Reshaping a nanobody against a KH domain protein

The nanobody in this example covers a patch of helices and adjoining loops on a KH domain protein from Candidatus Micrarchaeota. Aromatic and aliphatic side chains lie there alongside several acidic ones.

Target sequence: MTEFVKIPIERIKVFVGKDGSTKKKLEKKCNVEFNIDSDGDVELIGDPADIFFARDIVKAIGRGFTPEEALRLLEHDYGLYIIPLKDYAHSEKAITRLKGRVIGEKGKIKYNIEEATDSLISIYGNTIAIIAKIDTMEYAKEAIGMLIDGARHTSVLGYLAKTKREIWEARLKGHN

Starting nanobody: EVQLVESGGGLVQAGGSLRLSCVASGISYSLYAAAWYRQPPGNERDWVATILGDSTAYADSVKGRFTVSRDNAKNTLYLQMNSLEPEDTATYYCWDRASKIWGQGTLVTVSS

Backbone model:
């Protein structure tokens, strides 16, 4: 079976790696064959279930995650969510402003979200992408949504403090 | 350790329905990324359906008749099989991507 996923041309070198080493690693981990052309079209060849799972890894690399970060999607309960900023802002200036709000000074807001929700966030081009476990994905989405909607940083930090406590408590119950 | 146990198989007449269950035990995570396969008598194991979060995919031979779903609270994967045909006769297996473990299988026999 075969399917195609497109990534930005600028991400081809990240996907392939030195002497094709990254592509080979991804192929072994995903149990699929990747063929990528100079336009960033990635052909996935393999068992349908493996292709279905590998699509998100290719998309994540295309949205600015490192291959190591994207491989998290093969681990327990991890998923990918992509926020297209063009749904919320209609100019390059507005998009840049939204990206700046989510990053925060010296990356502090991005780090606070990642730390509180145990997630990975990539801000690349016109998207914000999240890799997170199923139990924390909605918290990360809400925090980013608050920033997009113009909430004050103090309100977002308060939400994150509460969220970190709730996640910790929930995980203690599940582990005894 | 990690175990997947399928159930709900049995004998059913053509046109009938069955719901298969796959219960995961010994895991600290959900069946977020999982699949159903089937092995017809004397044949190789074939892919049936895949679930990844809220996304699903199906083999052409079962599209519109089968539905995969998941109950995270019960660590259970379901396969709802409607409009069953004799060609659907097989041992059905669930597979968990995270652990790479297969269940032991549940036999479905569809009589004409």
């Amino acid at each position: 079976m075969t399917e195609f996923v497109k990534i930005p041309i600028e991400r081809i070198k990240v996907f392939v790696g030195k002497d094709g080493s990254t592509k080979k690693k991804l192929e072994k981990k995903c149990n699929v064959e990747f063929n990528i052309d100079s336009d960033g079209d990635v052909e996935l060849i393999g068992d349908p279930a493996d292709i279905f799972f590998a699509r998100d890894i290719v998309k994540a690399i295309g949205r600015g995650f490192t291959p190591e970060e994207a491989l998290r999607l093969l681990e327990h309960d991890y998923g990918l969510y992509i926020i297209p900023l063009k749904d919320y802002a209609h100019s390059e200036k507005a998009i840049t402003r939204l990206k700046g709000r989510v990053i925060g000074e010296k990356g502090k807001i991005k780090y606070n979200i990642e730390e509180a929700t145990d997630s990975l966030i990539s801000i690349y081009g016109n998207t914000i992408a999240i890799i997170a476990k199923i139990d924390t994905m909605e918290y990360a989405k809400e925090a980013i949504g608050m920033l997009i909607d113009g909430a004050r940083h103090t309100s977002v930090l308060g939400y994150l403090a509460k969220t970190k406590r709730e996640i910790w408590e929930a995980r203690l119950k599940g582990h005894n | 350790e990690v175990q997947l146990v399928e159930s709900g198989g049995g004998l059913v007449q053509a046109g009938g329905s069955l719901r298969l269950s796959c219960v995961a035990s010994g895991i600290s995570y959900s069946l977020y990324a999982a699949a159903w396969y089937r092995q017809p008598p004397g044949n190789e194991r074939d892919w049936v359906a895949t679930i990844l979060g809220d996304s699903t995919a199906y083999a052409d031979s079962v599209k519109g008749r089968f539905t995969v779903s998941r109950d995270n609270a019960k660590n259970t994967l379901y396969l709802q099989m409607n409009s069953l045909e004799p060609e659907d006769t097989a041992t059905y297996y669930c597979w968990d991507r995270a652990s790479k473990i297969w269940g032991q299988g549940t036999l479905v026999t569809v009589s004409s």

Residues are numbered sequentially along each chain, without an antibody numbering scheme. All structures and all effects on binding come from computation, not experiment. Each mutant is made from, and compared with, the best design so far, called the reference.

1. Ile51Phe + Ala57Pro is predicted to bind worse than the starting nanobody, which remains the reference. In the binder's CDR2, Ile51 only grazes target Phe52 and Phe53, while Ala57 rests against Phe52. The mutant cannot be placed reliably on the target. Either the larger ring or proline's constrained backbone could distort the loop.

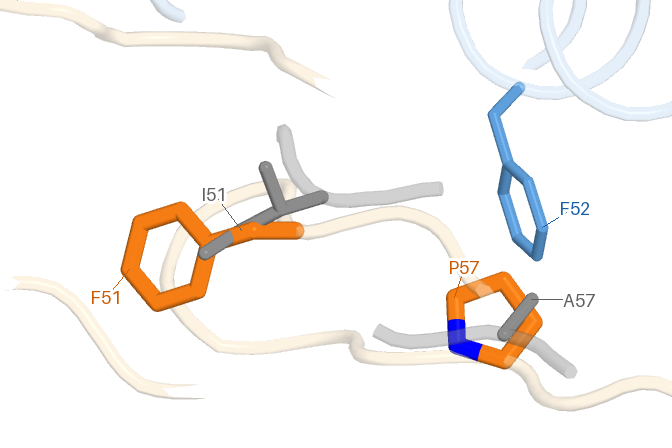
Ile51Phe + Ala57Pro near target Phe52, with old side chains in gray, new ones in orange and target residues in blue. Dashes in these pictures mark polar contacts in a single prediction; a bond that most other predictions lack is treated as absent in the text.

2. Ser30Val + Thr56Leu scores about level with the reference and is not kept. Ser30, in CDR1, hydrogen-bonds to target Asp77 through its backbone and side chain. Valine hardly reaches that aspartate, and binder Tyr29 also loses contact with it. In CDR2, position 56 merely brushes target Phe52 before and after. The contacts do not explain why the losses cost so little.

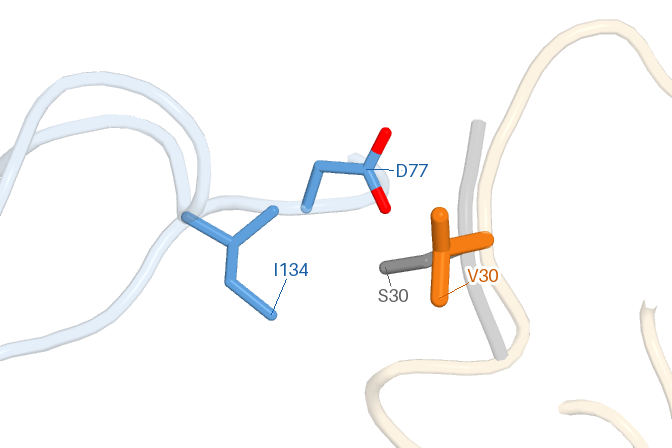
Ser30Val beside target Asp77 and Ile134.

3. Ser30Trp is predicted to diminish binding. It removes the hydroxyl that bonds to target Asp77, and no dependable arrangement of the complex emerges. Since valine is tolerated without a hydroxyl, tryptophan's bulk is the likelier problem.

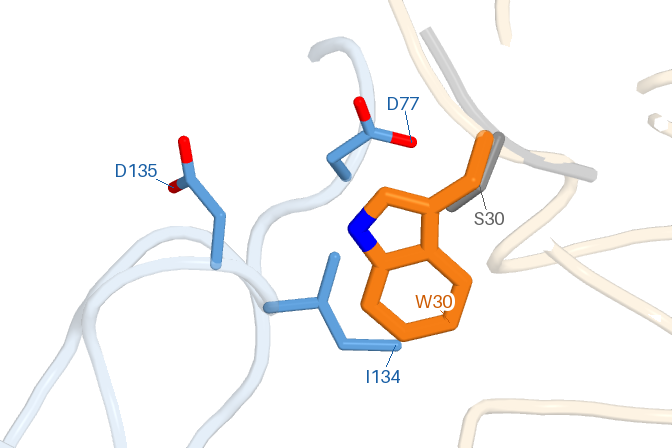
Ser30Trp laid onto the earlier design's pose, with target Asp77, Ile134 and Asp135.

4. Ala34Lys scores below the reference. This CDR1 alanine makes only marginal contact with target Phe53, and the mutant's position on the target is uncertain. A long, charged side chain may be hard to accommodate so near the nanobody's core.

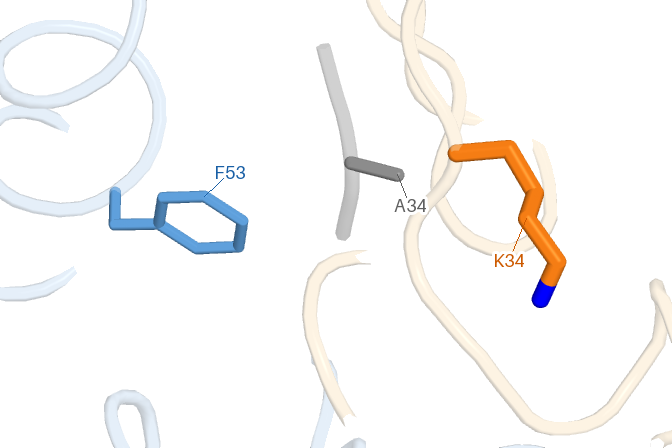
Ala34Lys near target Phe53.

5. With Leu52Tyr, the nanobody is predicted to bind worse. The CDR2 leucine lies against target Phe52 and Phe53, a hydrophobic surface well suited to it. Tyrosine's contacts cannot be assigned with confidence, but the site may depend on leucine's particular shape.

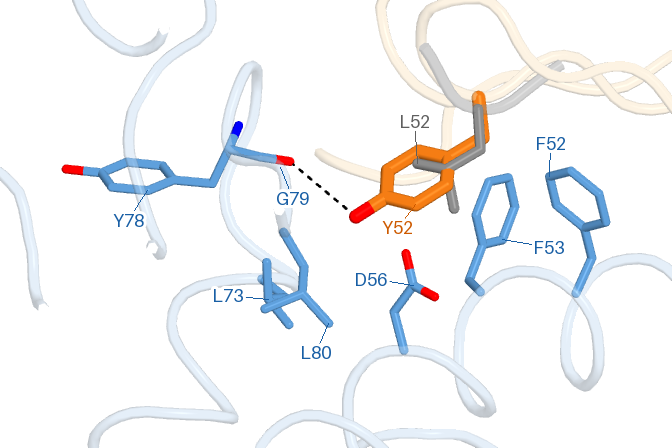
Leu52Tyr among target residues including Phe52, Phe53, Asp56 and Leu73.

6. Ala34Gly leaves predicted binding essentially unchanged, so alanine stays. Glycine, like alanine, just skims target Phe53, although binder Tyr29 slips away from target Asp77. The alanine methyl group apparently adds little to the interface.

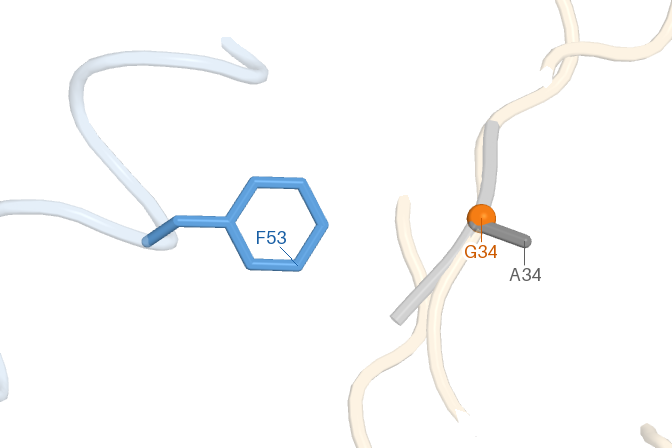
Ala34Gly near target Phe53.

7. Tyr32Asn is predicted to diminish binding. The CDR1 tyrosine spreads across target Asp77, Tyr78, Gly79 and Ile134, whereas the asparagine mutant yields no trustworthy complex. A small polar amide probably cannot replace the ring's broad surface.

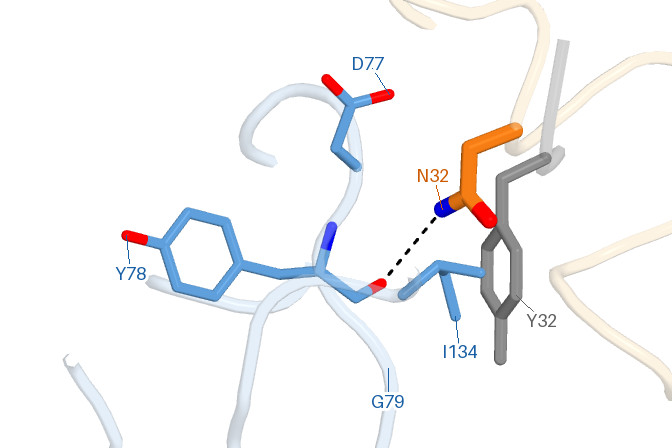
Tyr32Asn with target Asp77, Tyr78, Gly79 and Ile134.

8. Ser30Thr + Ser55Gln is predicted to boost binding and becomes the reference. Threonine preserves the backbone hydrogen bond to target Asp77 and adds packing against Ile134, plausibly through its extra methyl group, though the side-chain bond is absent from this model. In CDR2, glutamine leans on target Phe52 as serine does. The gain cannot be assigned to either change alone.

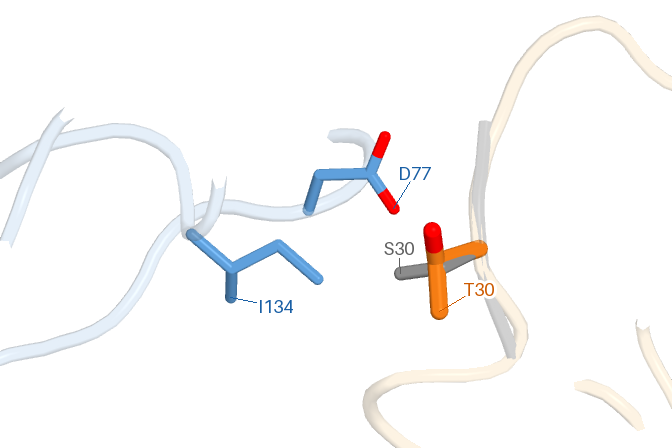
Ser30Thr beside target Asp77 and Ile134.

9. Thr50Val scores above the reference and is carried forward. This CDR2 position retains its contacts with target Phe52 and Phe53 and now also meets Ala49. Valine has nearly the shape of threonine, with a methyl in place of the hydroxyl, so it probably suits these nonpolar neighbors better.

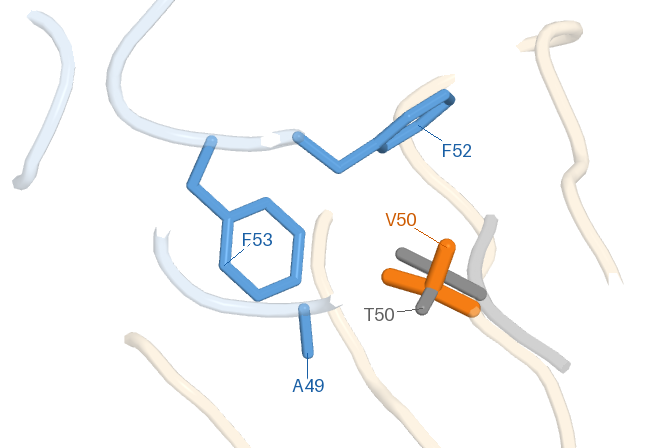
Thr50Val with target Ala49, Phe52 and Phe53.

10. Tyr32Trp + Ala34Leu is predicted to bind worse. Tryptophan still touches target Asp77 and Ile134, but trades packing against Tyr78 and Gly79 for a hydrogen bond to the Tyr78 backbone. Leucine scarcely meets target Phe53, and binder Thr30 loses a hydrogen bond to target Asp77. The new bond may not repay the disturbance of CDR1, which either change could cause.

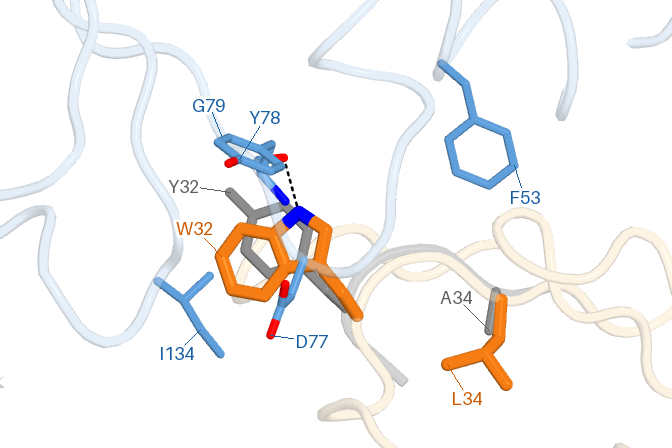
Tyr32Trp + Ala34Leu with target Phe53, Asp77, Tyr78, Gly79 and Ile134.

11. Tyr29Arg + Tyr32Asp scores far below the reference. In CDR1, Tyr29 lies against target His76 and Asp77, and Tyr32 covers Asp77 through Gly79 as well as Ile134. With charges replacing both rings, no convincing binding mode is found. Lost aromatic packing is a likely cause, and target Asp77 may also repel the new aspartate.

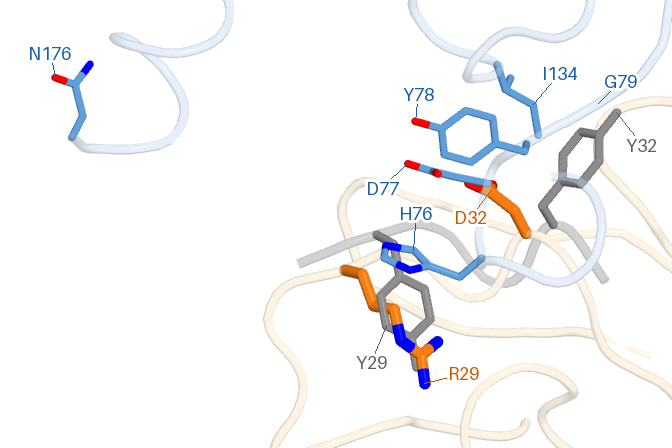
Tyr29Arg + Tyr32Asp among target residues including His76, Asp77, Tyr78 and Ile134.

12. Leu52Ile is predicted to diminish binding sharply. Isoleucine still contacts target Phe52 and Phe53, but binder Gln55 loses its contact with Phe52. Branching closer to the backbone may shift CDR2, though the modest difference in contacts does not fully explain so large a penalty.

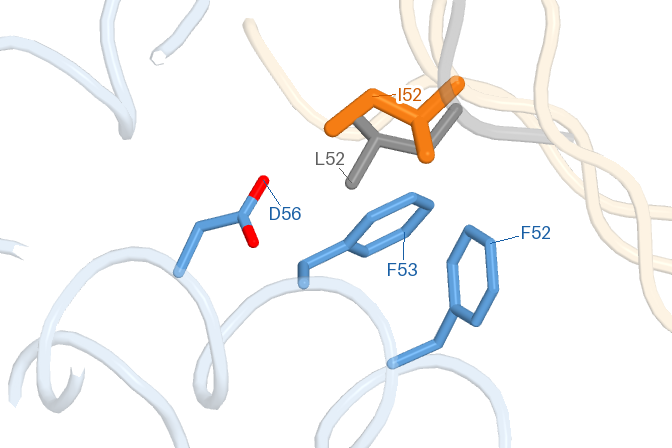
Leu52Ile with target Phe52, Phe53 and Asp56.

13. Tyr29Phe is predicted to bind better and becomes the new reference. The ring stays against target His76 but no longer contacts Asp77. This suggests that the tyrosine hydroxyl is dispensable, although the contacts do not show why removing it helps.

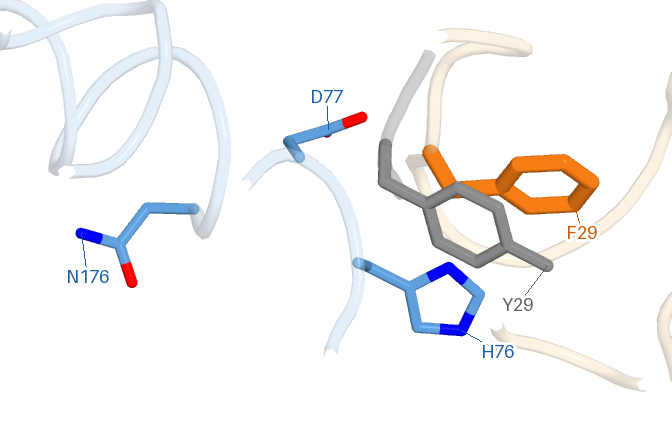
Tyr29Phe with target His76, Asp77 and Asn176.

14. Ala33Tyr scores far below the reference and is discarded. The CDR1 alanine sits against target Phe53, and the mutant has no reliable docked structure. A wide, rigid ring probably cannot adapt to the space available.

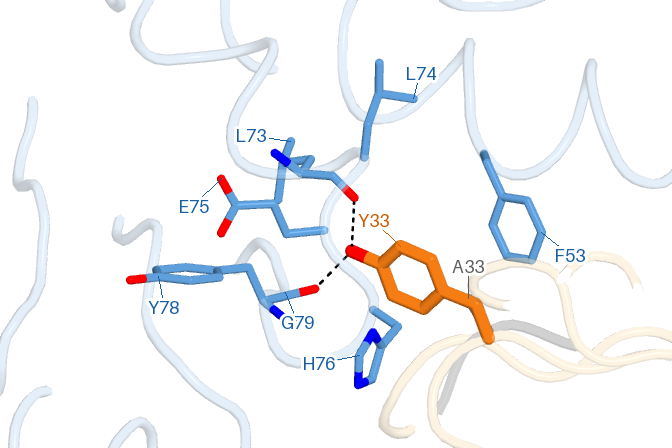
Ala33Tyr among target residues including Phe53, Leu73, Leu74 and Tyr78.

15. Ala33Arg is predicted to boost binding greatly and is kept. Arginine maintains the contact with target Phe53, packs against Leu73, forms a salt bridge with Asp56 and hydrogen-bonds to the backbones of Leu73 and Tyr78. Meanwhile, binder Arg97 moves its hydrogen bond from the backbone of target Leu73 to that of Lys29. Unlike tyrosine, the slender, flexible side chain can apparently thread past the hydrophobic surface and bring its charge to polar partners.

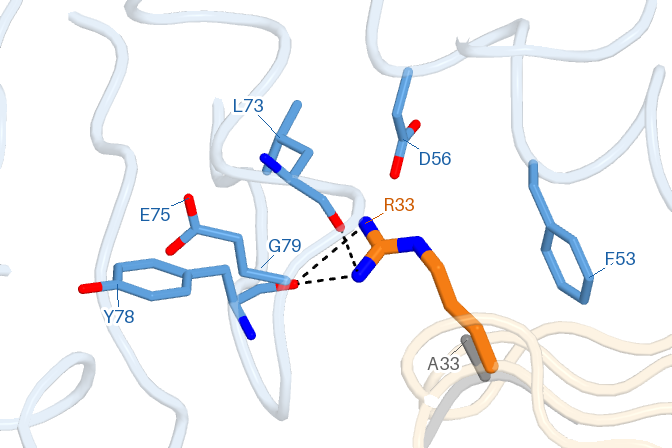
Ala33Arg among target residues including Phe53, Asp56, Leu73 and Tyr78.

The best design overall carries Tyr29Phe + Ser30Thr + Ala33Arg + Thr50Val + Ser55Gln. It is predicted to bind far better than the starting nanobody, and its interface is modelled with confidence.

Final nanobody: EVQLVESGGGLVQAGGSLRLSCVASGISFTLYRAAWYRQPPGNERDWVAVILGDQTAYADSVKGRFTVSRDNAKNTLYLQMNSLEPEDTATYYCWDRASKIWGQGTLVTVSS

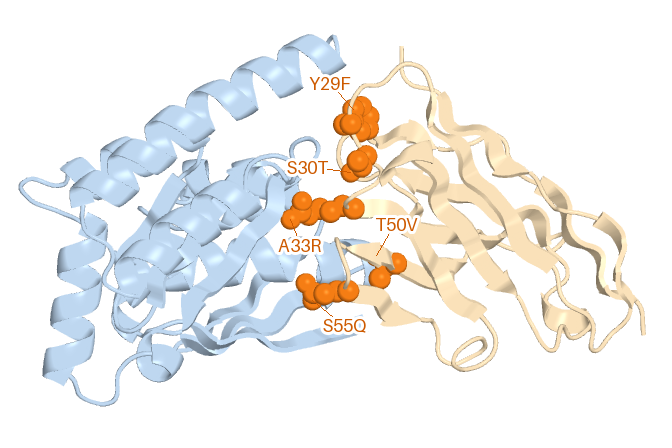
The final complex, with the target in pale blue, the nanobody in pale orange and side chains that differ from the start as orange spheres.

The predictions favor a binder that covers target Phe52 and Phe53 with closely fitting nonpolar side chains, valine at position 50 and leucine at 52, flanked by binder Gln55, Ala57 and Trp95. The largest predicted gain comes from arginine at 33, which pairs with target Asp56 and bonds to nearby backbone. Toward target His76 through Gly79 and Ile134, the preferred binder residues are phenylalanine at 29, a small residue such as threonine at 30, and tyrosine at 32. Framework Tyr37 and Trp47 meet target Asp47 and Pro48, and CDR3 contacts target Phe53, Leu74 and His76, but no mutant tests those binder positions.

The predictions argue against a bulky ring at binder position 30 or 33, lysine at 34, a small polar residue at 32, and tyrosine or even isoleucine at 52. Phenylalanine at 51 with proline at 57 is disfavored as a pair, as is tryptophan at 32 with leucine at 34.